Engineer: The target is a UTRA domain-containing protein from Leptospira, possibly just one domain of it: MGHLVEGSTFSIHDSHSEYESLVNPGEEFEFHPWLASRIRDRIGMPDSILRLQEISCDEASCPVTETRVEVLRGQTLEPLYLFRFGRRKEQISKLDFQLSFERQKKLS

The starting binder is a nanobody: EVQLVESGGGVVQPGGSLRLSCAASGFTLRLYSMYWYRQAAGIERELIARIFSKGETLYVDSVKGRFTISRDNSENTMYLQMNSLRAEDTGLYYCAKEHLRRGDDGTLIWGQGTLVTVSS

Where do they meet?

Analyst: Mostly along the target's strands. Binder CDR2 faces target E20, L22, R51 and E70, while CDR3 reaches from target D14 and S15 across to E66, R68 and R84. Numbering is sequential along each chain and follows no antibody scheme. Every structure and outcome here is a computational prediction, not an assay result.

Engineer: Each step is compared with the template, the best design so far. What does S33N in CDR1 do?

Analyst: It is predicted to be severely damaging. Serine only grazes target R51, and with asparagine no reliable complex emerges. Space may be tight there.

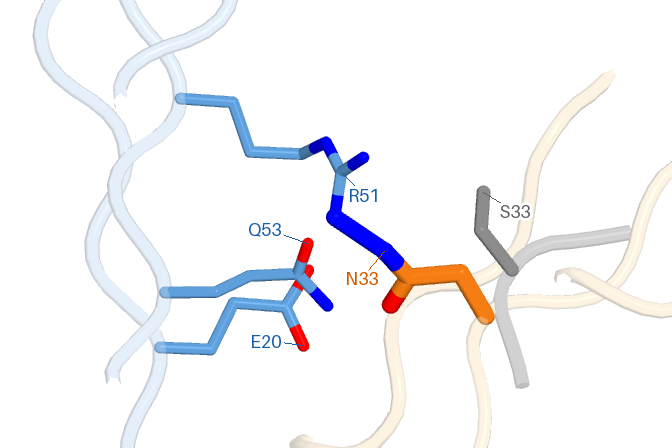
S33N near target E20, R51 and Q53, with the old side chain gray, the new one orange and target residues blue. Each close-up shows one of several predicted models, with close polar atoms joined by dashes; a bond that most other predictions lack is treated as absent in the text.

Engineer: And G106P in CDR3?

Analyst: That is predicted to strengthen binding, and it becomes the template. Glycine has no stable partner, whereas proline rests against target L82 and L107. Covering these leucines, and perhaps stiffening the loop, seems to outweigh hydrogen bonds lost elsewhere.

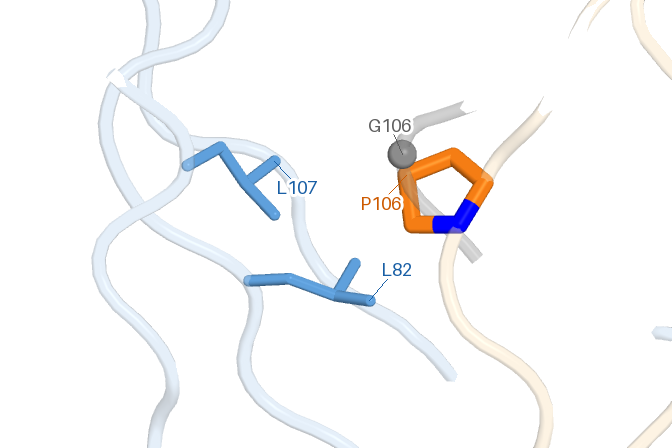
G106P with target L82 and L107.

Engineer: What about D104E, in the same loop?

Analyst: It is predicted to be tolerated, without gain, so the template stays. The backbone still hydrogen-bonds to target R84 and now also to R68, to no evident benefit.

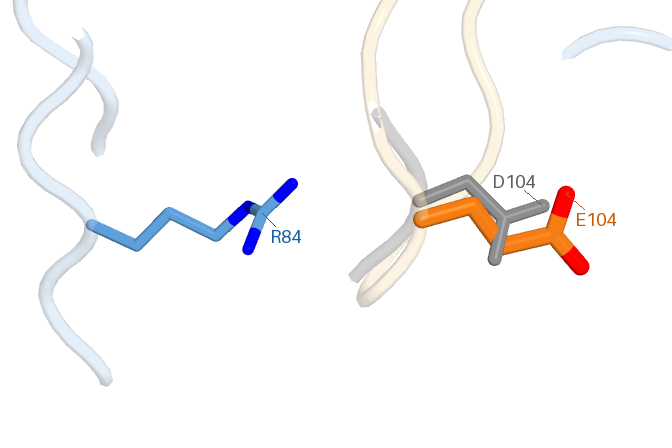
D104E beside target R84.

Engineer: Y59F removes a hydroxyl in CDR2. Does that matter?

Analyst: The score is essentially unchanged, and the mutation is not kept. Either ring only brushes target L77, so the hydroxyl probably contributes little.

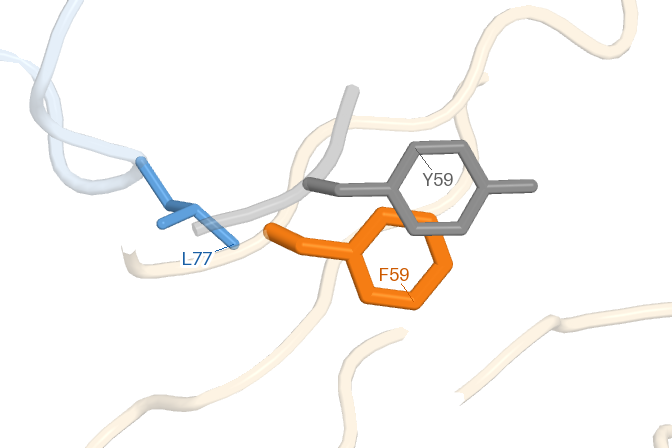
Y59F beside target L77.

Engineer: Back in CDR1, how does S33W fare?

Analyst: It is far inferior by the score. As with asparagine, there is no trustworthy binding arrangement to inspect. Both replacements are larger than serine, which suggests limited room near target R51.

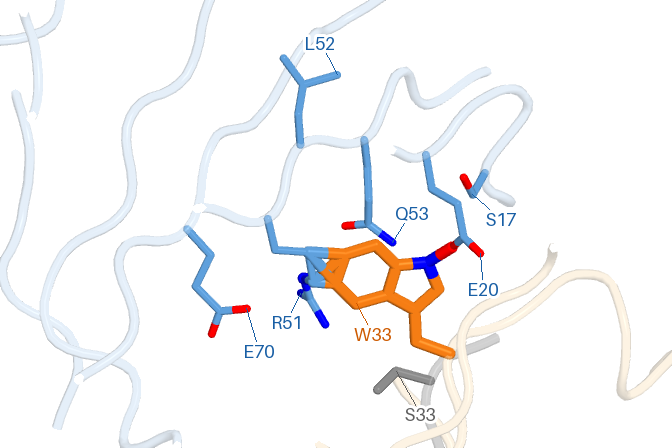
S33W among target S17, E20, R51, Q53 and E70.

Engineer: Suppose L31H in CDR1 comes together with R102Y in CDR3.

Analyst: The pair is predicted to be neutral and is not carried forward. Histidine loses leucine's faint touch on target S17. Tyrosine keeps arginine's hydrogen bond to the target V64 backbone and adds contact with target I55, S56 and C57. The two effects cannot be separated here.

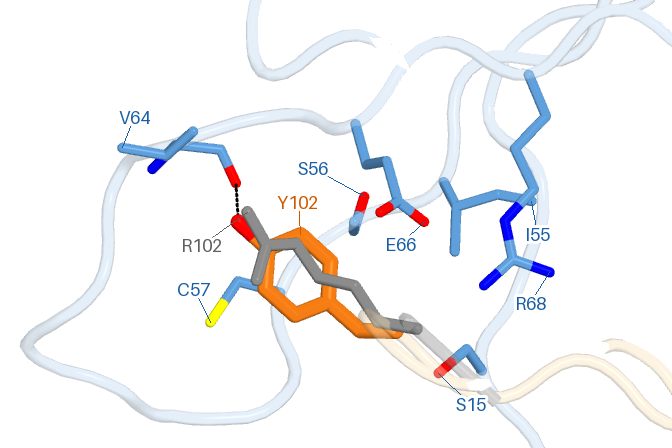
R102Y with target S15, I55, S56, C57, V64 and E66.

Engineer: What of K97H, at the base of CDR3?

Analyst: It is predicted to weaken binding. Lysine forms a salt bridge with target D14, while histidine, shorter and mostly uncharged, finds no lasting partner. That loss is the likely cost.

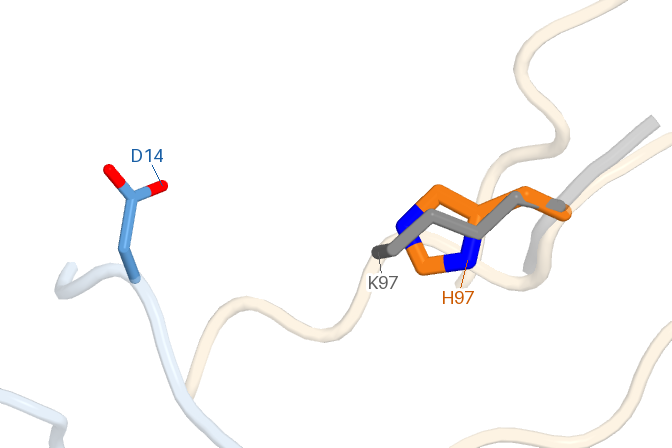
K97H beside target D14.

Engineer: And R102I on its own?

Analyst: This variant is superior by the score and becomes the template. Arginine lies against target V64 and E66; isoleucine also meets target S15, I55, S56 and T65, and its backbone hydrogen-bonds to target H13 and S15. A compact, branched hydrophobe appears to suit this partly nonpolar patch.

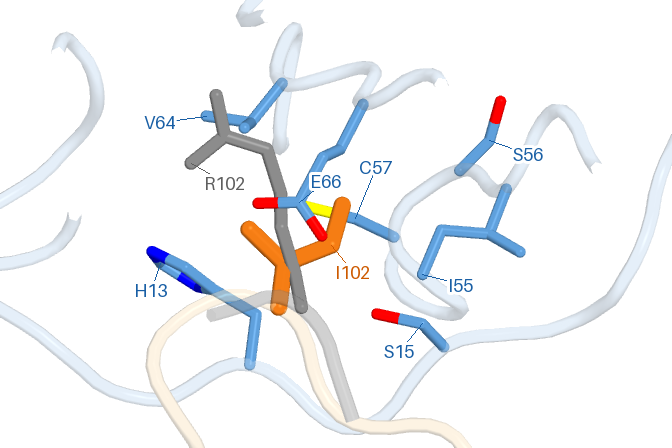
R102I with target H13, S15, I55, S56, V64 and E66.

Engineer: What happens with E98F in CDR3?

Analyst: Binding is predicted to weaken sharply. Glutamate makes a salt bridge with target R51 and a hydrogen bond to target Q53. Phenylalanine's ring can supply neither, which may be why no credible complex forms in the prediction.

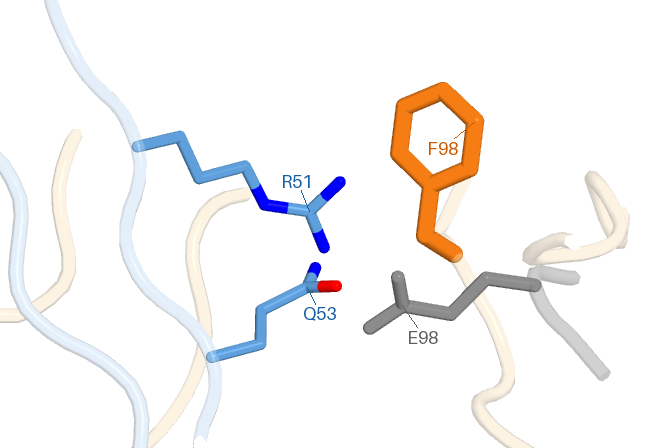
E98F with target R51 and Q53.

Engineer: How does I102Y compare with the template?

Analyst: It is inferior by the score, so isoleucine stays. Tyrosine covers much the same patch but loses the backbone bond to target H13 and the contact with target T65. The bulkier ring may seat the loop differently.

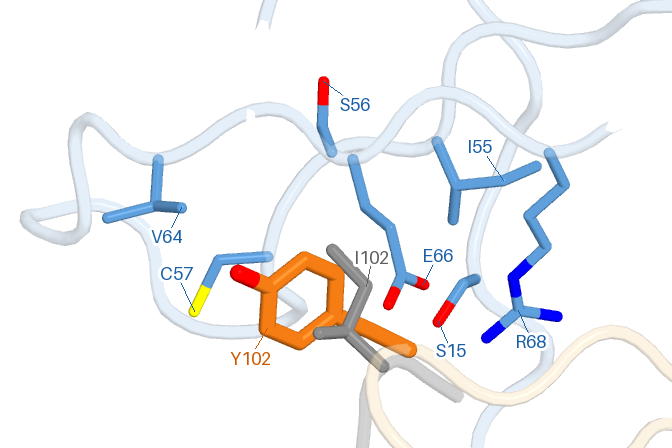
I102Y with target S15, I55, S56, C57, V64 and E66.

Engineer: Further along CDR3, what about D105W?

Analyst: That is predicted to be highly damaging. Aspartate forms salt bridges with target R103 and K105. Tryptophan leans on both, and on target P79 and L82, but the added surface apparently cannot replace charge pairing.

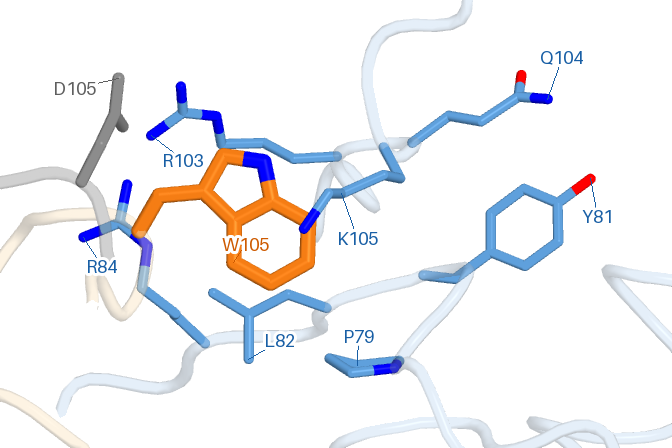
D105W with target P79, L82, R103 and K105.

Engineer: L100M exchanges one CDR3 hydrophobe for another. What follows?

Analyst: The mutation is predicted to weaken binding. The backbone bond to target S15 survives, as do contacts with target S17 and I55, but packing against target S15, H16 and Q53 goes. Leucine's branched shape probably fills this space better.

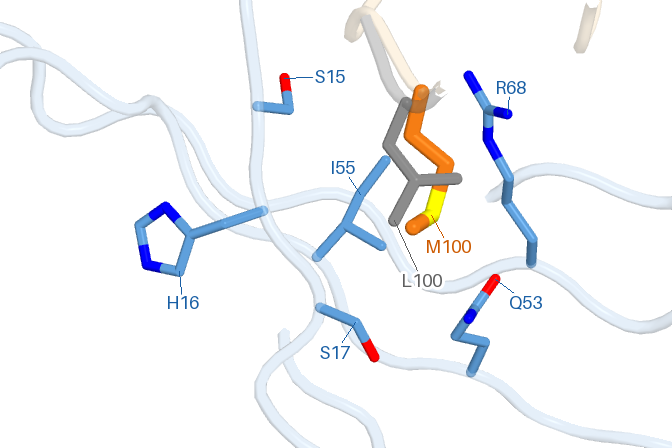
L100M with target S15, H16, S17, Q53 and I55.

Engineer: And D105P?

Analyst: By the score, it is inferior. Proline merely skims target R84 and forfeits the bridges to target R103 and K105. Two very different replacements now point to the value of the negative charge.

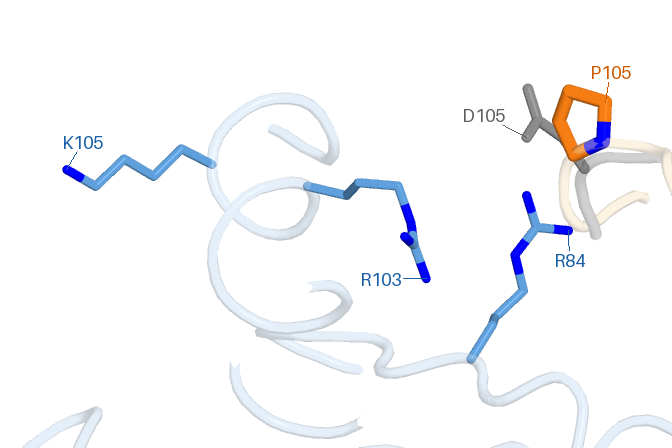
D105P with target R84, R103 and K105.

Engineer: What if Y35E in CDR1 is combined with G103D in CDR3?

Analyst: Together they are predicted to weaken binding greatly. Glutamate gives up tyrosine's contact with target L107. Aspartate, replacing a glycine that hardly meets the target, gains a backbone bond to target E66 but brings like charges close. Either mutation, or both, could be responsible.

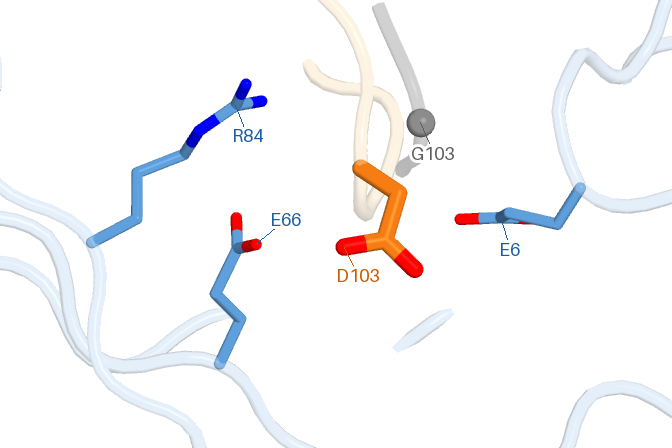
G103D near target E6, E66 and R84, with the old binder laid onto the new pose.

Engineer: How does G103T do alone?

Analyst: It is predicted to be damaging. Threonine gains contact with target F10 and a backbone bond to target R84, yet neighboring binder residues R101 and I102 lose their contacts with target H13. The loop may need glycine's small size or flexibility.

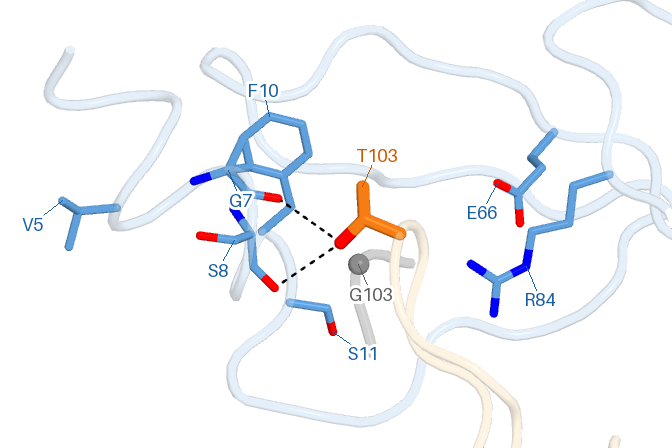
G103T with target F10, S11, E66 and R84.

Engineer: And next door, D104G?

Analyst: This step is inferior by the score. Glycine's backbone bonds to target R68 and R84, but aspartate's contact with target I12 disappears, and binder L100 loses some packing. Extra flexibility may contribute, though the contacts do not settle the cause.

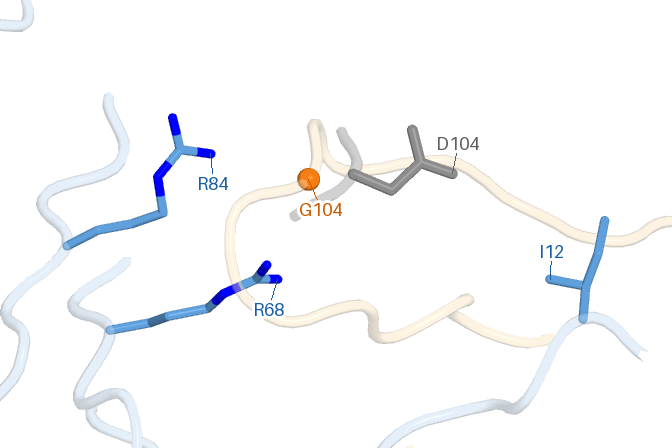
D104G with target I12, R68 and R84.

Engineer: What does I102P do?

Analyst: It is predicted to be very damaging. Proline still sits against target I55, V64 and E66, but the backbone bonds to target H13 and S15 vanish. Its ring removes the amide hydrogen and restricts the backbone, a plausible reason why hydrophobic contact is not enough.

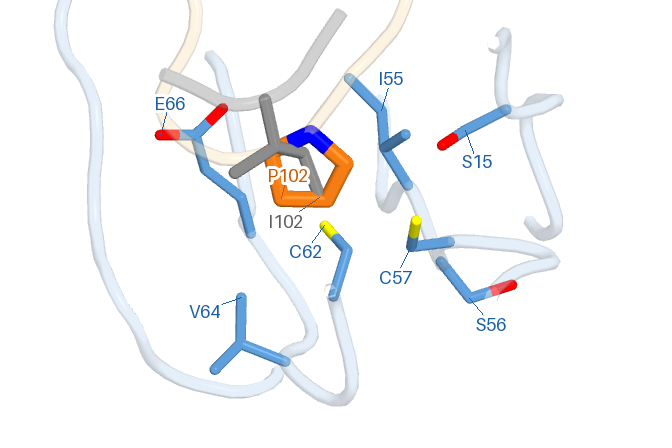
I102P with target S15, I55, C57, C62, V64 and E66.

Engineer: What about K54N in CDR2 together with D104E?

Analyst: The pair is predicted to be advantageous and becomes the template. Lysine bonds to target E20 through its own backbone; asparagine stays against that residue and bonds to the target's backbone. Glutamate trades contact with target I12 for a backbone bond to target R68, keeping the one to R84. Binder L31 and Y32 also gain contacts along target S15 to S17. D104E was neutral alone, but on an earlier template, so neither mutation can take sole credit.

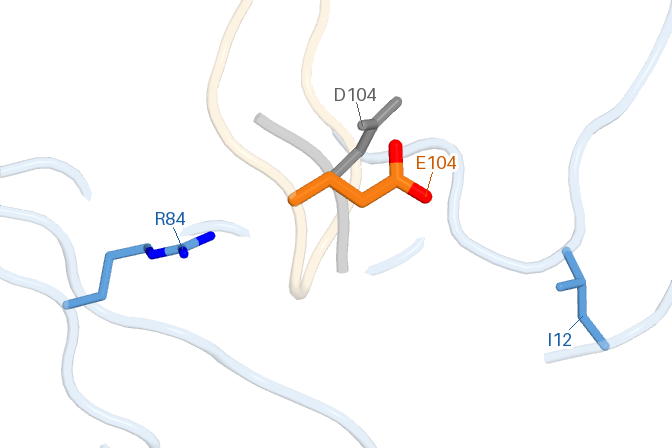
D104E with target I12 and R84.

Engineer: Which design ranks highest overall?

Analyst: The one carrying K54N, R102I, D104E and G106P. It is far superior to the start by the score, and its interface is predicted with confidence.

Its sequence is: EVQLVESGGGVVQPGGSLRLSCAASGFTLRLYSMYWYRQAAGIERELIARIFSNGETLYVDSVKGRFTISRDNSENTMYLQMNSLRAEDTGLYYCAKEHLRIGEDPTLIWGQGTLVTVSS

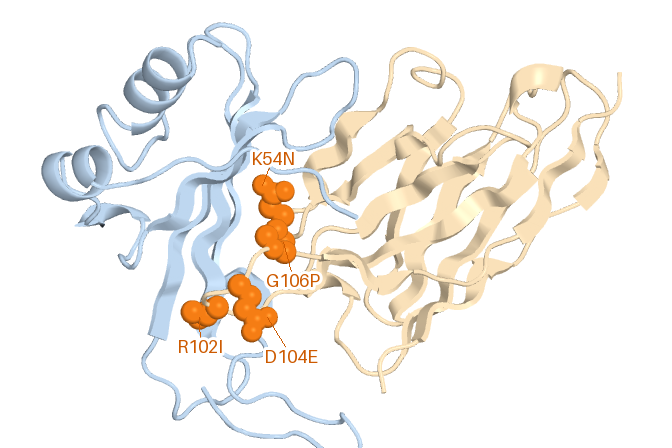
The final complex, with the target pale blue, the binder pale orange and side chains that differ from the start as orange spheres.

Engineer: So what does this target want from a binder?

Analyst: The predictions favor an interface carried mainly by CDR3. Its acidic residues meet basic ones: binder E98 pairs with target R51, and binder D105 with target R84, R103 and K105. Branched hydrophobes at binder positions 100 and 102 cover the area around target I55 while their backbones bond to target S15, and binder P106 covers target L82. In support, CDR2 holds target E20, L22 and E70.

They also favor keeping the binder's small S33 and G103, and lysine over histidine at 97, although that salt bridge is absent from the final model. Position 104 accepts either acid, and 59 either tyrosine or phenylalanine. The changes they disfavor are enlarging 33 or 103, removing the charge at 98 or 105, and placing methionine at 100, glycine at 104, or tyrosine and especially proline in place of I102.